Biochemist: The starting design is a 67-residue minibinder against a sensor protein from Enterobacterales, possibly just one domain of it. How does it sit?

Target: MAIGLSQIISTQLEVSRAEQLREMANKAELRALQSKINPHFLFNALNAISSSIRLNPDTARQLIFNLSRYLRYNIELKDDEQIDIKRELYQIKDYIAIEQARFGDKLTVIYDIDDDVSCVIPSLLIQPLVENAIVHGIQPCKGKGVVTIGINECGNRVRISVSRHWQRHRSRRGRSRGSRRNAGK

Starting design: MSKKKKDSLTFIIYIPLDAKKAKIVKLDGDGLYAVEFEAPDGKKVYIVVIVLDEDGNIVKVIEDEEQ

Structure prediction before any mutation:
């Protein structure tokens, strides 16, 4: 009779430790999932989809596919996963399609990408640069932003470039390279 | 005249075509990152250092110069 109470107390302490370890593991798993998904982007994507449903239902459907691929890529991504650069580029295009729908004429994205470039990169090398460029290129000043994404072979290397330009003053003139006219000057 | 070119920034990264097992590694300090490559002789090579601020802004990239 005297042994039973000590064993019951000992068993409840072991159960309490197991529950604490399980709770810690669940919190660690939740934090890992949270770091793979940007909640601000997710809310903005859903808002863009919702805004499109009534007037542009085909656009809304396309944005759902873009978001689905974005989420799959980020959730299924393993630490230190090596990928072909083109695979990350497709992910970036899904992200940009959503931001393009959100910002309209305020965001211009230019792709300067060699057709046959292939190299192995760590996943999420380029995407943070693009996300950073868009967030800082458009948000602060109601201006227009241009983001240029370059992937070009240069000798024994691949040059990856992300350029951002903001125009707070706007529109002194939209003279880009494209206004280089023919002869007549 | 203090409205500078802070409204324009270019990030540049070079990746060797013959590199193997590229990965992102965190260097010591305030969000300092590099891309680690394995050279053909098995040595590790670091080609790009990416510097982020507390807001997640990239403020320094190899071969980009403050103007």
């Amino acid at each position: 009779m005297a042994i039973g109470l000590s064993q019951i107390i000992s068993t409840q302490l072991e159960v309490s430790r197991a529950e604490q370890l399980r709770e810690m593991a669940n919190k660690a798993e939740l934090r890992a999932l949270q770091s793979k998904i940007n909640p601000h982007f997710l809310f903005n994507a859903l808002n863009a989809i919702s805004s499109s449903i009534r007037l542009n239902p085909d656009t809304a459907r396309q944005l759902i596919f873009n978001l689905s691929r974005y989420l799959r890529y980020n959730i299924e991504l393993k630490d230190d996963e090596q990928i072909d650069i083109k695979r990350e580029l497709y992910q970036i295009k899904d992200y940009i399609a959503i931001e393009q729908a959100r910002f309209g004429d305020k965001l211009t994205v230019i792709y300067d990408i060699d057709d046959d470039v292939s190299c192995v990169i760590p996943s999420l090398l380029i995407q943070p640069l693009v996300e950073n460029a868009i967030v800082h290129g458009i948000q602060p000043c109601k201006g227009k932003g241009v983001v240029t994404i370059g992937i070009n072979e240069c000798g024994n290397r691949v040059r990856i470039s992300v350029s951002r330009h903001w125009q707070r003053h706007r529109s002194r003139r939209g003279r880009s390279r494209g206004s280089r006219r023919n002869a007549g000057k | 005249m203090s409205k500078k070119k802070k409204d324009s920034l270019t990030f540049i990264i070079y990746i060797p075509l013959d590199a193997k097992k590229a990965k992102i590694v965190k260097l010591d300090g305030d969000g300092l990152y590099a891309v680690e490559f394995e050279a053909p002789d098995g040595k590790k090579v670091y080609i790009v250092v990416i510097v982020l601020d507390e807001d997640g802004n990239i403020v320094k990239v190899i071969e980009d110069e403050e103007q």

Structural biologist: Every structure and outcome here is a prediction, with no affinity measurements behind it. The binder's first strand runs antiparallel to a target strand, with backbone hydrogen bonds from binder D7, L9, F11, I13, I15 and L17 to the stretch from target W166 back to N156. Binder F11, I13, I24 and I58 cover a hydrophobic patch made of target P122, L125 and L129. On the strand's other face, binder I12 and Y14 lie against target arginines.

Biochemist: Take Y14L+I58L. Y14 rests on target R157 and R159, and I58 on L129. What happens?

Structural biologist: It ranks lower than the start, with no reliable placement on the target. Leucine may suit the arginines less than tyrosine, whose ring can stack with their charged groups, but the reshaped side chain at 58 could equally be responsible.

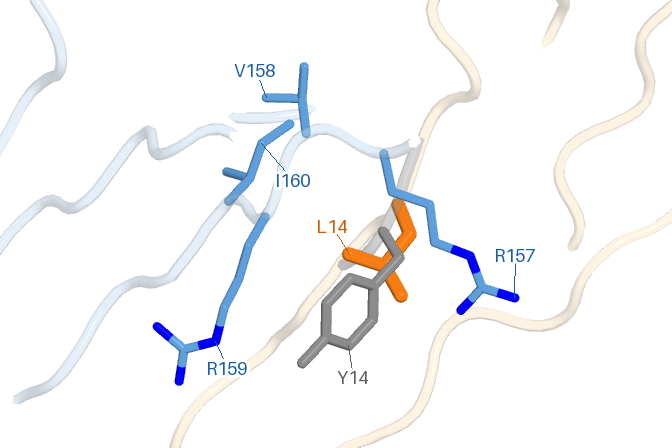
Y14L, laid onto the earlier pose near target R157 and R159, with the old side chain gray, the new one orange and target residues blue. Throughout, dashed lines are the polar contacts of just the one model drawn; a bond that most other predictions lack is treated as absent in the text.

Biochemist: What about L9F+F11Y? Those side chains touch target R164 and L129, respectively.

Structural biologist: The score is essentially unchanged, so the start remains the working design. Both keep their contacts, while F9 also reaches target A133 and Y11 hydrogen-bonds to N132. There seems to be room for these rings, though no net benefit here.

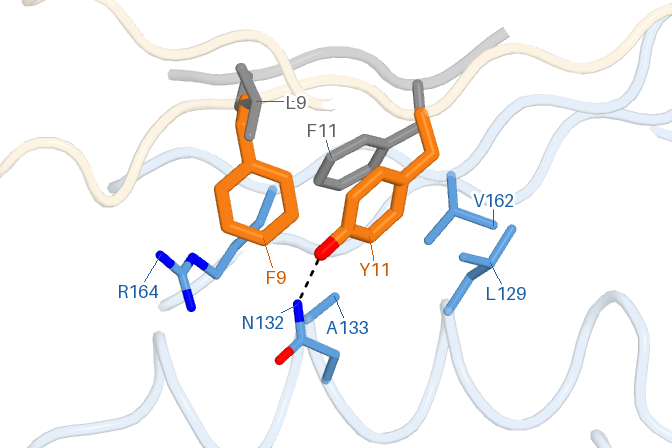
F11Y and L9F with target L129, N132, A133 and R164.

Biochemist: In A22V+N57T, the alanine's backbone bonds to target Q82, and the asparagine hydrogen-bonds to H136. How does that fare?

Structural biologist: It ranks about level and isn't kept. V22 retains the backbone bond and adds contact with target P122, while T57 lets go of H136. Either both changes matter little or they cancel.

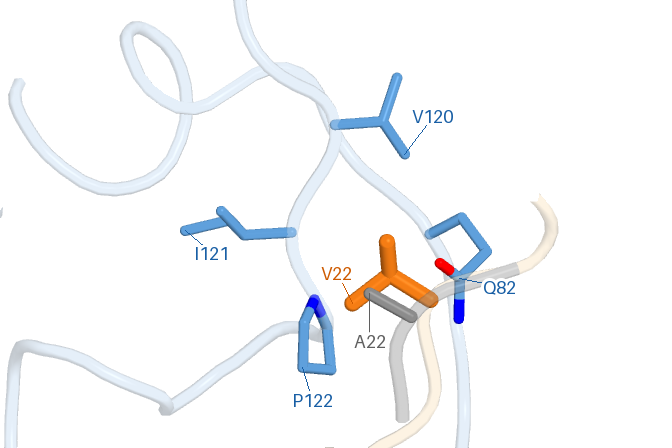
A22V among target Q82, V120, I121 and P122.

Biochemist: And S8N+P16S? S8 lies against target H165, and P16 only grazes N156 and R157.

Structural biologist: Predicted affinity is lower, and the binding position becomes uncertain. The modest original contacts don't explain that. Proline restricts the backbone, so serine might loosen the end of the pairing strand.

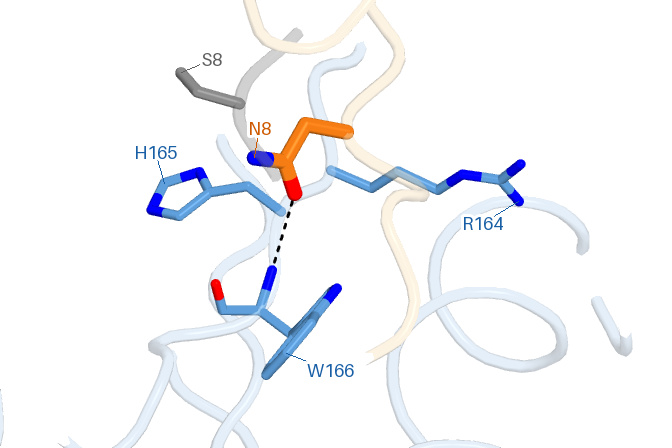
S8N beside target R164, H165 and W166.

Biochemist: How about L9I+I12E+K23S? L9 touches target R164, I12 touches R159, and K23 brushes D80 and P122.

Structural biologist: The predicted effect is neutral, and the working design stands. I9 behaves like the leucine, S23 still brushes P122, and E12 forms a salt bridge with R159. Binder F11 loses target L129, however, which may offset the new charge pair.

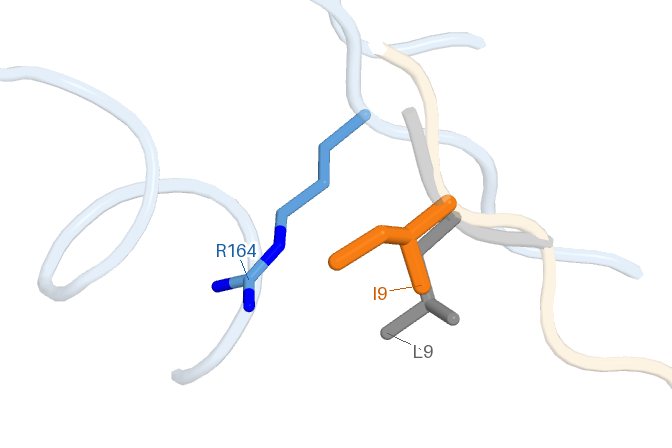
L9I next to target R164.

Biochemist: T10 hydrogen-bonds to target S163, while K21 has only a glancing contact with Q82. What does T10H+K21L do?

Structural biologist: That design is inferior by the score and has no dependable pose. Threonine favors strands and offers a short hydroxyl partner for the serine, so histidine may fit poorly. Losing the lysine could also contribute.

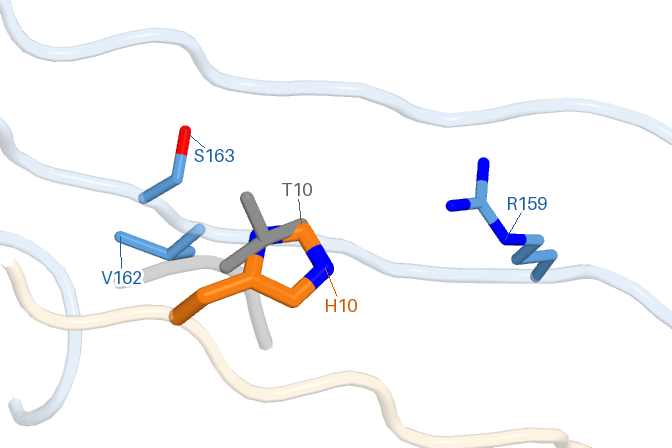
T10H near target R159, V162 and S163.

Biochemist: Consider S8H+A22V+I58R, at the contacts with target H165, Q82 and L129, in that order.

Structural biologist: The predicted effect is strongly negative, leaving no trustworthy arrangement of the complex. A22V was tolerated earlier, so suspicion falls on the other edits. Arginine at 58 would bring a charge to a hydrophobic patch, though S8H can't be cleared.

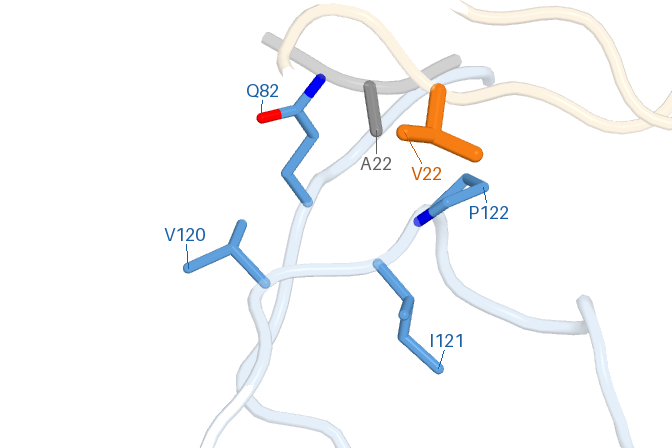
A22V with target Q82, V120, I121 and P122.

Biochemist: What of Y14I+K21N+F37V? Y14 lies on the target arginines, K21 skims Q82, and F37 has no lasting target contact.

Structural biologist: It ranks lower, and the binder's placement is unclear. Again a purely aliphatic residue faces the arginines, which may be a poor match. Shrinking F37 could also disturb the binder's own fold.

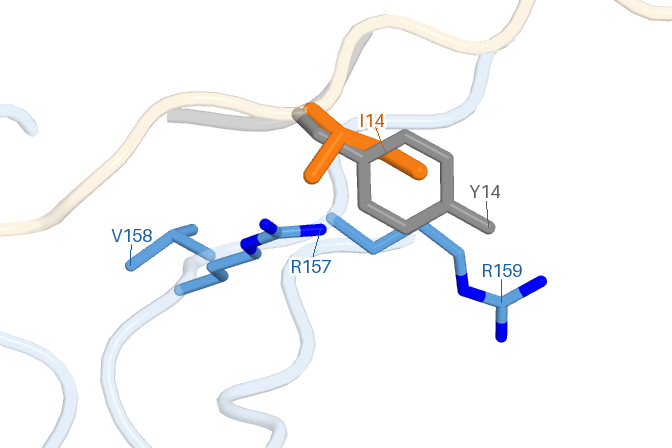
Y14I beside target R157, V158 and R159.

Biochemist: Then L9A+L17F+I58W? L9 contacts target R164, L17 nestles against N156, R157 and V158, and I58 meets L129.

Structural biologist: Predicted affinity drops, with no convincing pose to inspect. Alanine offers R164 little surface, while the larger rings may crowd their sites. These possibilities can't be separated.

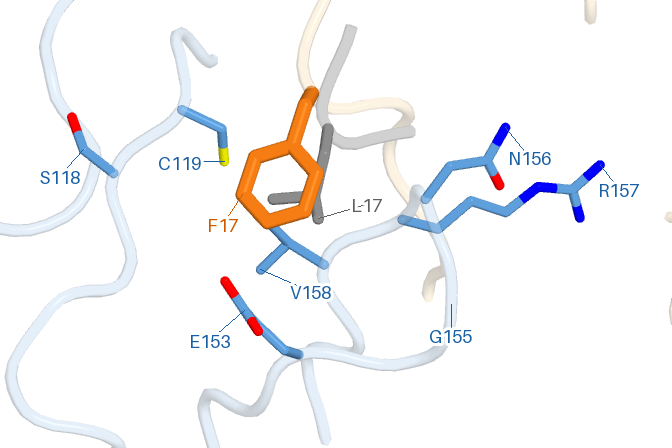
L17F near target E153, N156, R157 and V158.

Biochemist: G56L+N57Y changes a loop where G56 bonds through its backbone to target N132 and N57 bonds to H136. What is the result?

Structural biologist: The design is inferior by the score, and its docking is unresolved. Losing the H136 contact was tolerated before, so I suspect the glycine, which permits turns that leucine resists. Tyrosine's bulk is another candidate.

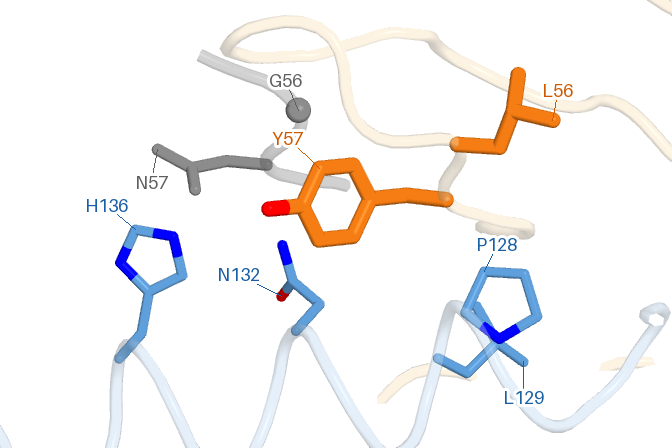
N57Y and G56L, laid onto the earlier pose near target L129, N132 and H136.

Biochemist: And L17F+K21I, replacing the leucine against target N156 to V158 and the lysine near Q82?

Structural biologist: This ranks lower, without a well-defined pose. Both designs carrying F17 have lost ground, suggesting that a rigid ring is awkward there. But so has every design replacing K21, so the blame stays open.

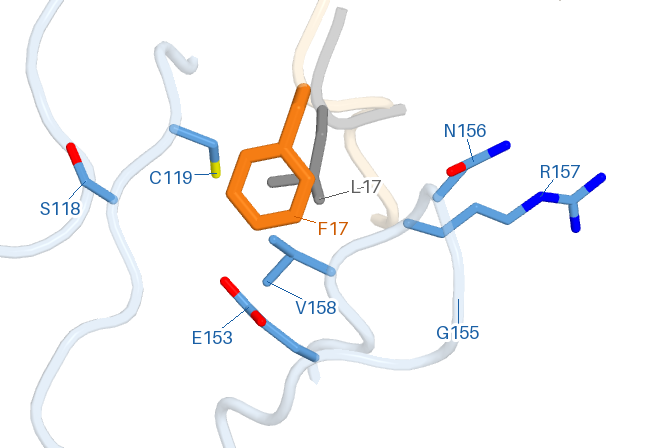
L17F, laid onto the earlier pose near target E153, N156 and V158.

Biochemist: How does Y14E+V45E do? Y14 covers target R157 and R159, while V45, on the fourth strand, makes no persistent target contact.

Structural biologist: The modelled interface improves, and this becomes the working design. E45 forms a salt bridge with R157. E14 makes a backbone hydrogen bond to R157 and lies against R159. Binder I15, K20 and A22 also gain contacts with target V158, Q82 and V120, respectively. Acids plausibly complement the arginines in a way that leucine and isoleucine at 14 could not, although neither edit is tested alone.

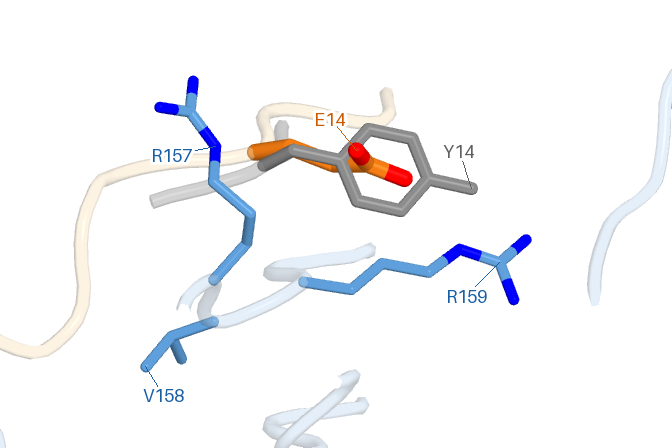
Y14E with target R157, V158 and R159.

Biochemist: From there, what about F11Y+I12L? F11 sits on target L129, and I12 on R159.

Structural biologist: Predicted affinity is higher, so both edits carry forward. The pose shifts: Y11 touches target V162 as well as L129, L12 stays on R159, and binder V49 reaches L129. The hydrophobic patch may be better covered. F11Y appeared earlier in a neutral design, so the gain could depend on L12 or the new glutamates.

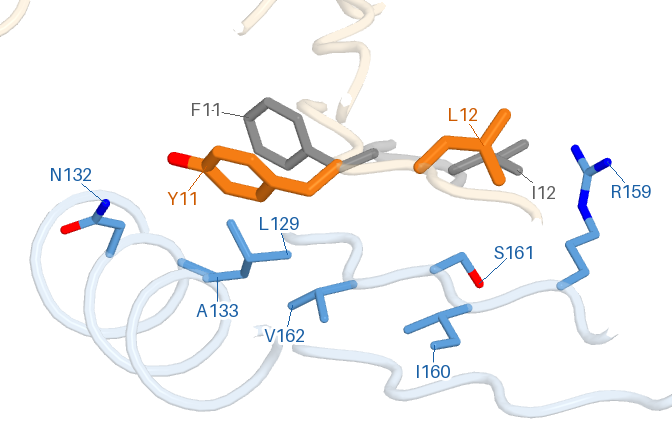
F11Y and I12L with target L129, N132, R159 and V162.

Biochemist: L12 now touches target R159, and E45 pairs with R157. What does L12I+E45I give?

Structural biologist: The modelled interface deteriorates sharply. I12 still touches R159, but I45 has no stable partner. The binder shifts, and its I13 and I15 lose side-chain contact with target I160 and V158. Since isoleucine at 12 was present when the glutamates arrived, the missing salt bridge is the likelier cause.

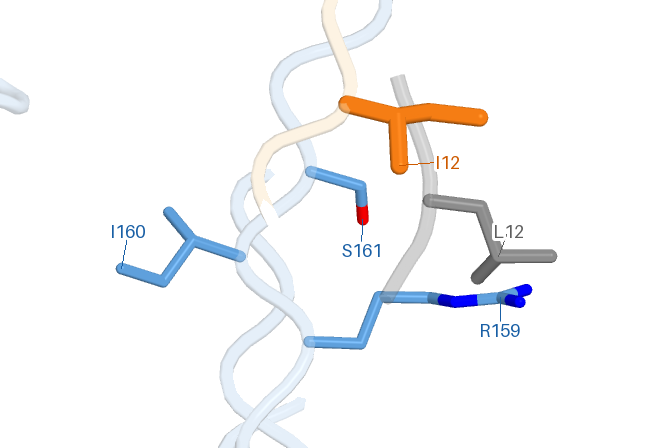
L12I beside target R159, I160 and S161.

Biochemist: What about L17T+K21E? In the working design, L17 contacts target E153, N156 and V158, and K21 lightly touches Q82 and V120.

Structural biologist: It ranks far lower. T17 adds a hydrogen bond to the backbone of N156 but loses E153 and V158, and E21 settles against Q82. The pose moves, with binder I13 and I15 again slipping off target I160 and V158. Threonine may be too short to anchor this end, or the charge reversal at 21 may hurt.

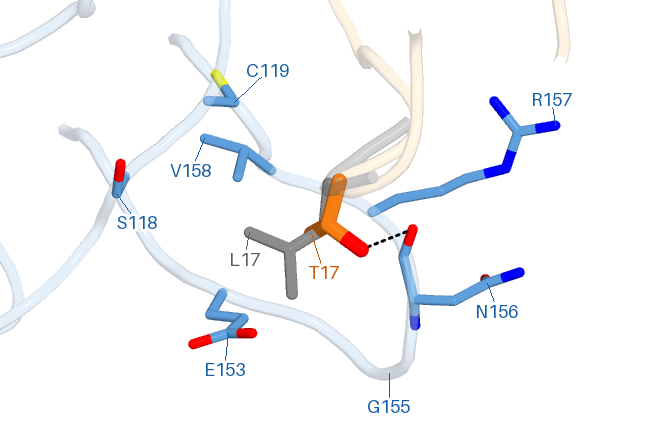
L17T near target E153, N156, R157 and V158.

Biochemist: And I15S+E45L? I15 pairs its backbone with target V158 and lies against V158 and I160, while E45 holds R157.

Structural biologist: The design is greatly inferior by the score, and the binder adopts a different pose. S15 has no consistent target contact, and L45 ends up against target C119 and V158. Removing a hydrophobic anchor along with the salt bridge probably leaves too little to keep the strands aligned.

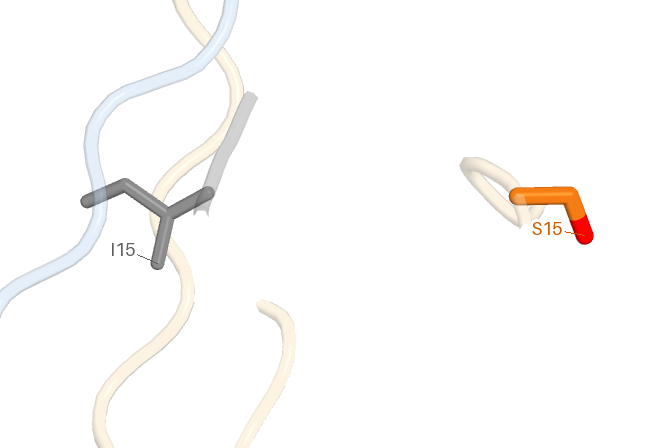
I15S, with the old binder laid onto the new pose and no target residue close enough to draw.

Biochemist: What happens with L9F+L17K+L27M? L9 touches target R164, L17 touches E153, N156 and V158, and L27 has no regular target partner.

Structural biologist: The predicted effect is positive, making this the working design. K17 keeps the leucine's contacts and adds a salt bridge to E153. F9 stays on R164, and M27 makes no sustained target contact. With a shift in pose, binder Y33 meets target L125 and L129, and A22 meets P122. Lysine is a plausible contributor, being longer than threonine, more flexible than phenylalanine and positively charged, but its effect isn't isolated.

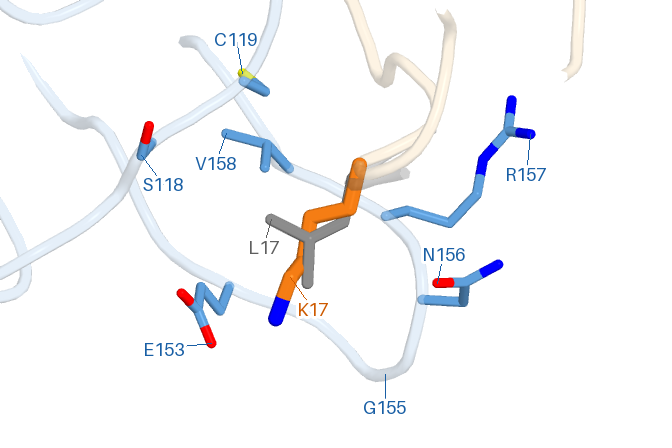
L17K with target E153, N156, R157 and V158.

Biochemist: Which design comes out best overall?

Structural biologist: That last one, which ranks far higher than the start and has a confidently predicted interface. It carries L9F+F11Y+I12L+Y14E+L17K+L27M+V45E.

Final design: MSKKKKDSFTYLIEIPKDAKKAKIVKMDGDGLYAVEFEAPDGKKEYIVVIVLDEDGNIVKVIEDEEQ

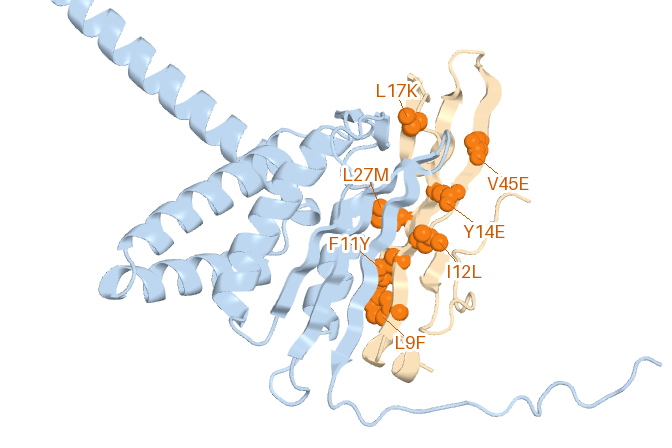
The whole final complex, with the target pale blue, the binder pale orange and side chains that differ from the start as orange spheres.

Biochemist: So what does this target want from a binder?

Structural biologist: The predictions favor a strand paired along target N156 to W166, with side chains matched to each face. On the nonpolar side, they favor an aromatic at binder 11 against target L129 and V162, and hydrophobic residues at 13 and 15 against I160 and V158. Binder Y33 and V49 help cover the leucine patch, while A22, I24, V35 and F37 surround target P122.

At the charged sites, they favor glutamates at binder 14 and 45, which in the final model form salt bridges with target R159 and R157, and lysine at 17 for E153. Binder 9 accepts a sizeable hydrophobic residue against R164, threonine at 10 suits S163, and leucine at 12 fits against R159.

They argue against aliphatic replacements at 14 or 45, serine at 15, and phenylalanine or threonine at 17. Designs altering S8, T10, P16, K21, F37, G56 or I58 also rank lower. Every edit came with others, so these are cautions drawn from combinations rather than verdicts on single residues.